The target is an SGNH/GDSL hydrolase family protein from Brevibacterium.

Target sequence: MKELDLTSRATWVFTGDSITQGVFHTYGSRSWVELVSEQVRWELRRVQDIVINSGVSAWTALEINADFEYLVGRFNPQVLNVSLGTNDALDGESGLTNFQRRLAEIVQQGHGIRATVVLHTPVLVMPDAPVPRRKWMTAYAEAIRNVAEAEDALLVDHEQHWRQHFGAEAPTAWMDDSTHPNAVGHRHIAEITLQALRLGSLREPF

Starting nanobody, numbered sequentially along the chain: QVQLQESGGGLVQAGGSLRLSCAASGNTYGLLRMGWYRQAPGKEREFVAAIAIGGYSNYADSVKGRFTISRDNAKNTVYLQMNSLKPEDTAVYYCASMEYDYWGQGTQVTVSS

All structures and binding effects described here are computational predictions, with no experimental measurement behind them.

Q: The binder's Asn58, in CDR2, hydrogen-bonds to the target's Asp91 and Arg102. What does N58D do?

A: It is expected to help, and the mutant replaces the starting design as the reference. Asp58 forms a salt bridge with Arg102 and rests against the target's Leu62. The new charge pair probably outweighs the cost of sitting near the negative Asp91.

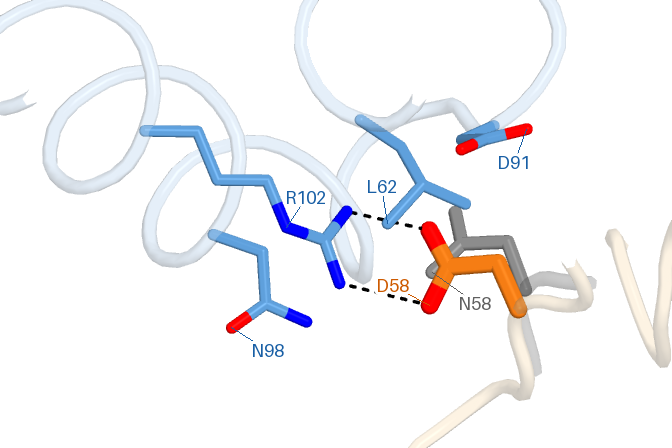
N58D near the target's Leu62, Asp91, Asn98 and Arg102, with the old side chain gray, the new one orange and target residues blue. Each close-up shows one of several predicted models, with close polar atoms joined by dashes; a bond that most other predictions lack is treated as absent in the text.

Q: In CDR3, the binder's Glu99 lies against the target's Ala58. How does E99D fare?

A: The modelled interface deteriorates. Asp99 still touches Ala58, while the binder's Arg33 loses contact with that alanine and gains a salt bridge to the target's Asp91. The charge is unchanged, so the shorter reach may be responsible.

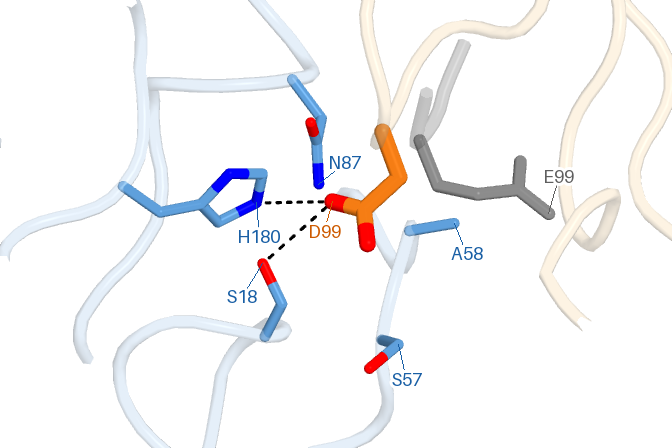
E99D with the target's Ser18, Ser57, Ala58, Asn87 and His180.

Q: The binder's Gly54, in CDR2, has no consistent contact with the target. What happens in G54R/E99D, which also shortens the glutamate lying on the target's Ala58?

A: The pair is a predicted loss. Arg54 forms a salt bridge with the target's Asp67, and the binder's Arg33 gains one with Asp91, but Asp99 only grazes the target's Ser18, Ser57, Ala58 and His180. The binder's Asp58 leaves Leu62, and its Asp101 comes near the target's similarly charged Asp177. E99D is unfavorable alone, but this mutant does not show how the cost is shared.

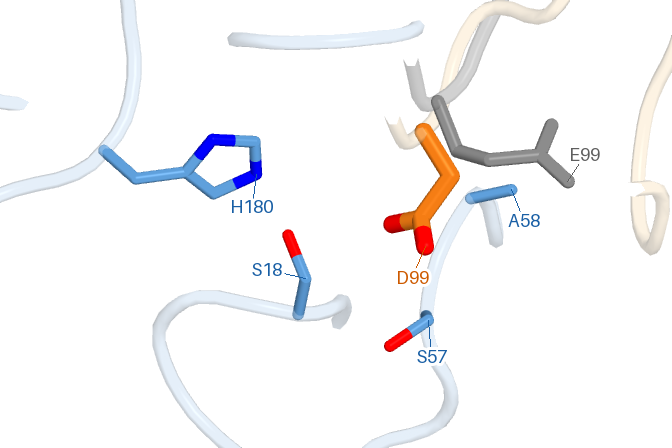
The E99D edit of G54R/E99D, with the target's Ser18, Ser57, Ala58 and His180.

Q: Tyr56, in the binder's CDR2, covers the helical target residues Leu62, Glu63 and Ala66. What is the effect of Y56H?

A: This edit is expected to hurt. His56 keeps only the contact with Glu63. Its smaller, more polar ring seems less able to cover the nonpolar leucine and alanine.

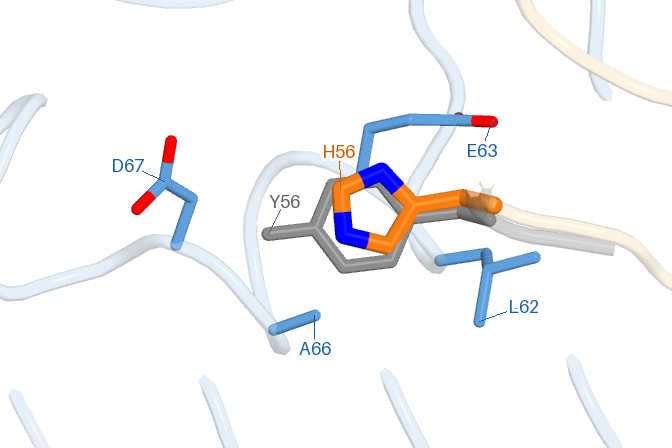
Y56H beside the target's Leu62, Glu63, Ala66 and Asp67.

Q: The binder's Leu32, in CDR1, sits against Ser57 in a target loop. What follows from L32Q?

A: A predicted loss follows. Gln32 still meets Ser57, and the binder's Arg33 gains its salt bridge to Asp91, so the contacts offer no clear explanation. A polar amide may be costlier to bury here than leucine.

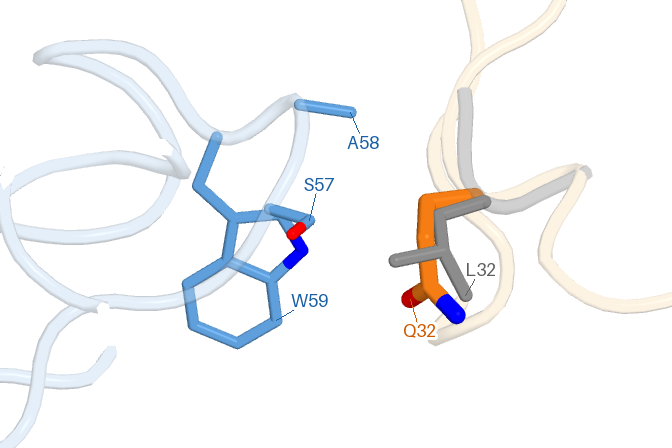
L32Q with the target's Ser57, Ala58 and Trp59.

Q: How does G54R do by itself, replacing a binder glycine that makes no lasting target contact?

A: The modelled interface gets worse, although Arg54 again pairs with the target's Asp67. An exposed salt bridge may earn too little to pay for restraining a long side chain and giving up glycine's backbone freedom.

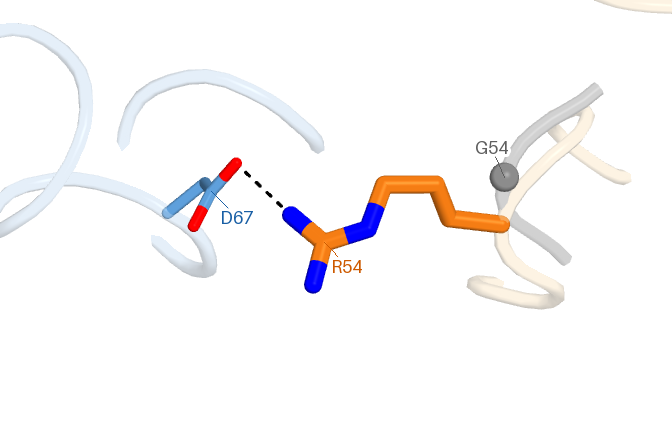
G54R and the target's Asp67.

Q: The binder's Ala52, in CDR2, touches the target's Trp59 and Glu63, and its Met98, in CDR3, touches Leu90. What comes of A52S/M98I?

A: The modelled interface improves, and this mutant becomes the reference, with N58D retained. Ser52 keeps the same neighbors, Ile98 meets the target's Asn87 as well as Leu90, and the binder's Arg33 gains the bridge to Asp91. Branched isoleucine may fit more snugly, and serine may suit the nearby glutamate, but neither edit is tested alone.

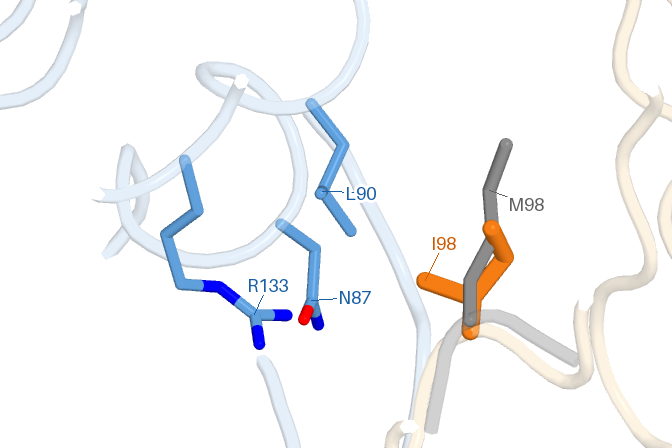
The M98I edit of A52S/M98I, with the target's Asn87, Leu90 and Arg133.

Q: In this reference, the binder's Glu99 lies on the target's Ser57 and Ala58 and hydrogen-bonds to Ser18, His180 and the Ala58 backbone. The binder's Asp101, also in CDR3, touches Pro130, forms a salt bridge with Arg133 and hydrogen-bonds to Thr179. What does E99F/D101E do?

A: It is expected to hurt badly. The mutant cannot be placed reliably on the target, so its contacts are unknown. Phenylalanine cannot make glutamate's side-chain hydrogen bonds, and a longer acid at 101 may overshoot its partners. Either or both could be the cause.

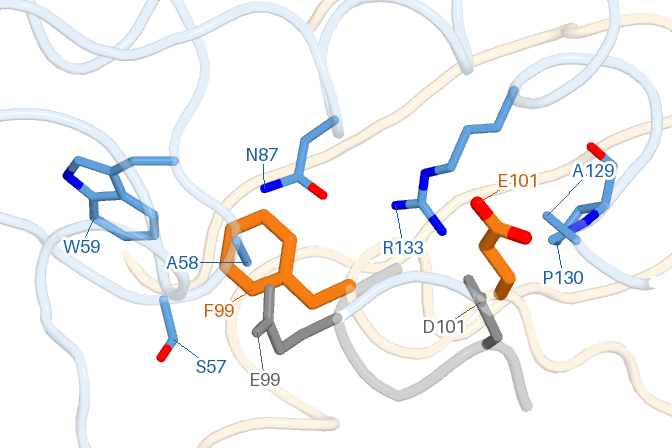
E99F/D101E overlaid on the reference pose, with the target's Ser57, Ala58, Trp59, Asn87, Ala129, Pro130 and Arg133.

Q: Ile53, in the binder's CDR2, only brushes the target's Trp59. What about I53L?

A: The result is a large predicted loss. Leu53 has no persistent target contact, while the binder's Glu99 gains a hydrogen bond to Asn87. These small shifts do not explain so large an effect. Isoleucine's branching close to the backbone may help shape the loop.

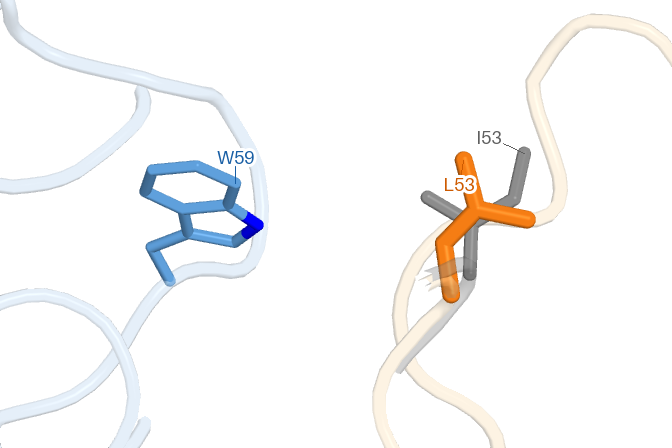
I53L and the target's Trp59.

Q: The binder's Arg33, in CDR1, lies along the target's Ala58 and Thr60 and forms salt bridges with Glu63 and Asp91. How does R33S turn out?

A: The modelled interface deteriorates sharply, and no dependable binding arrangement emerges. Serine is short and neutral, so it presumably can neither fill the space nor balance the two acids.

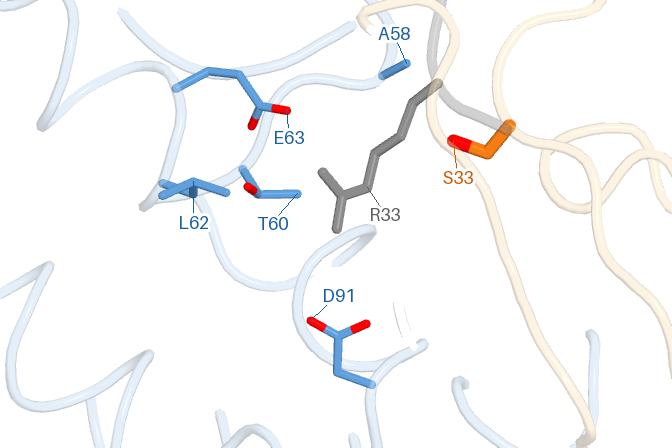
R33S with the target's Ala58, Thr60, Leu62, Glu63 and Asp91.

Q: The binder's Asp58 rests on the target's Leu62 and pairs with Arg102, close to the negative Asp91. What happens with D58E?

A: The edit is expected to hurt considerably. Glu58 keeps the salt bridge and adds a hydrogen bond to the target's Asn98, but it loses Leu62 and remains near Asp91. Charge alone seems insufficient here: the site probably favors the shorter acid's geometry.

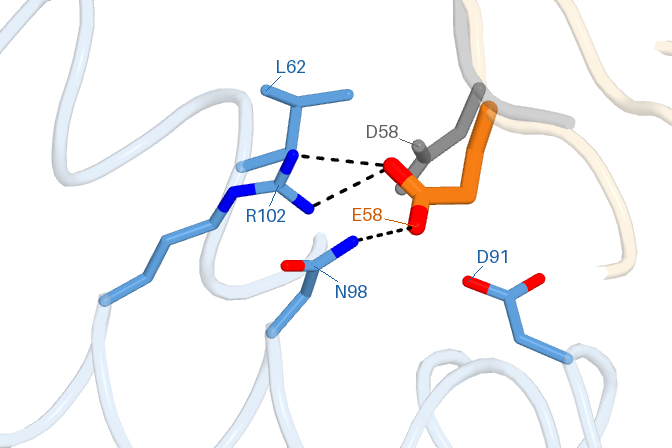
D58E among the target's Leu62, Asp91, Asn98 and Arg102.

Q: What does R33M do to the design, replacing the binder arginine that touches Ala58 and Thr60 and links Glu63 with Asp91?

A: It brings a large predicted loss and leaves the binder's placement uncertain. Methionine keeps much of arginine's length but none of its charge. Together with R33S, this suggests that the two target acids need a positive partner.

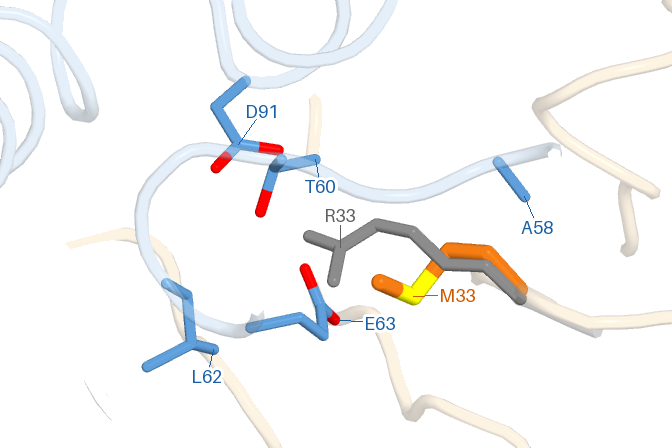
R33M overlaid on the reference pose, with the target's Ala58, Thr60, Leu62, Glu63 and Asp91.

Q: The binder's Tyr56 now rests on the target's Leu62 and Ala66. What is the outcome of Y56G?

A: The modelled interface deteriorates. Gly56 scarcely reaches Leu62, and the binder's Arg33 loses contact with Ala58. New hydrogen bonds, from the binder's Ser52 to the target's Glu63 and from the binder's Asp61 backbone to the target's Ser94, apparently do not compensate. As with histidine, the likely cost is poorer coverage of the helix.

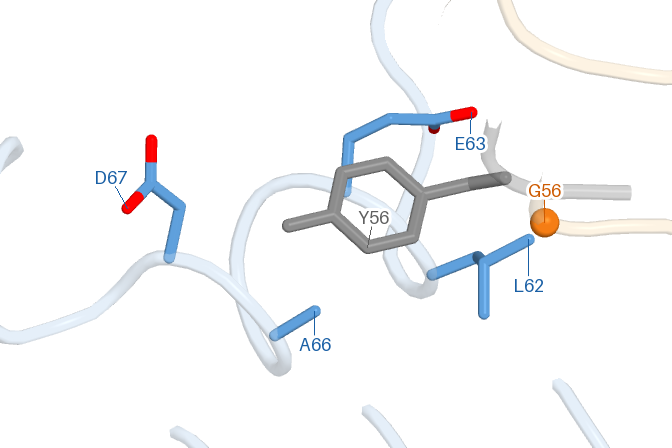
Y56G beside the target's Leu62, Glu63, Ala66 and Asp67.

Q: The binder's own Ser57, in CDR2, makes only glancing contact with the target's Leu62. How does S57D fare?

A: It is a predicted gain, and the mutant becomes the reference. Asp57 touches Leu62 just as lightly, so direct contacts do not account for the improvement. An effect on loop shape or longer-range electrostatics is possible.

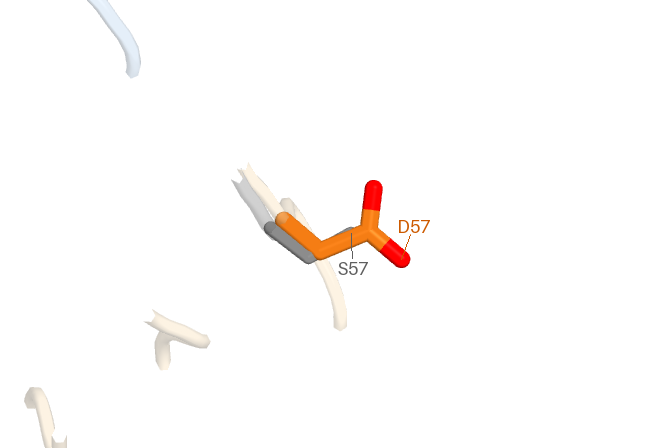
S57D, with no target residue near enough to be drawn.

Q: The binder's Gly54 still has no regular target partner. What does G54R do in a reference that carries A52S/S57D/N58D/M98I?

A: The modelled interface is essentially unchanged, and the edit is not kept. Arg54 again forms a salt bridge with the target's Asp67. The earlier penalty is absent, suggesting that the surrounding sequence matters, but the bridge still yields no predicted gain.

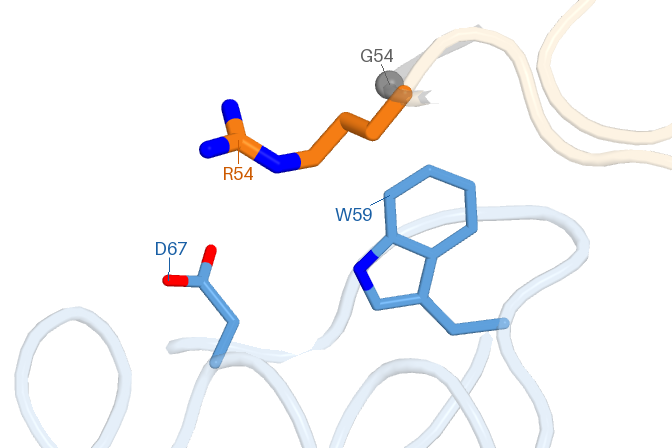
G54R with the target's Trp59 and Asp67.

The best design overall carries A52S/S57D/N58D/M98I. It shows a large predicted gain over the start, and its interface is modelled with confidence.

Final sequence: QVQLQESGGGLVQAGGSLRLSCAASGNTYGLLRMGWYRQAPGKEREFVAAISIGGYDDYADSVKGRFTISRDNAKNTVYLQMNSLKPEDTAVYYCASIEYDYWGQGTQVTVSS

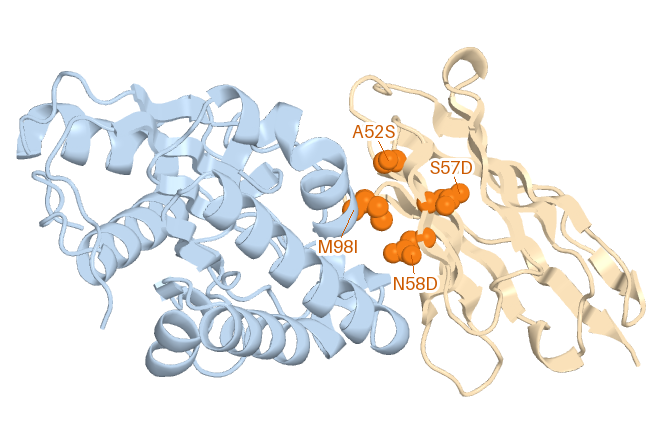
The final complex, with the target pale blue, the binder pale orange and side chains that differ from the start as orange spheres.

For this target, the predictions favor charged side chains of the right length. The binder's Arg33 pairs with the target's Glu63 and Asp91, and a short acid at binder position 58 pairs with Arg102. In CDR3, glutamate is preferred to aspartate at 99, beside the target's Ser57 and Ala58. The binder's Asp101 meets Pro130, Arg133 and Thr179, though its contribution is not tested separately.

Around these charges, the predictions favor the binder's Tyr56 over the target's Leu62 and Ala66, its Leu32 against Ser57 and Trp59, and isoleucine at 53. Ser52 and Ile98 are favored as a pair, with Ile98 on the target's Ala58, Asn87 and Leu90, and aspartate is favored at binder position 57 for unclear reasons. Framework residues, untested here, complete the interface: Tyr37 on the target's Leu90 and Pro132, Glu44 with Lys135, Arg45 with the Val131 backbone, Phe47 on Asp91 and Trp103 on Pro130.

The predictions argue against removing the binder's charge at 33, lengthening the acid at 58, shortening the one at 99, shrinking the ring at 56, or introducing Gln32, Leu53 or the Phe99/Glu101 pair. They give no reason to reach for the target's Asp67 with an arginine at 54.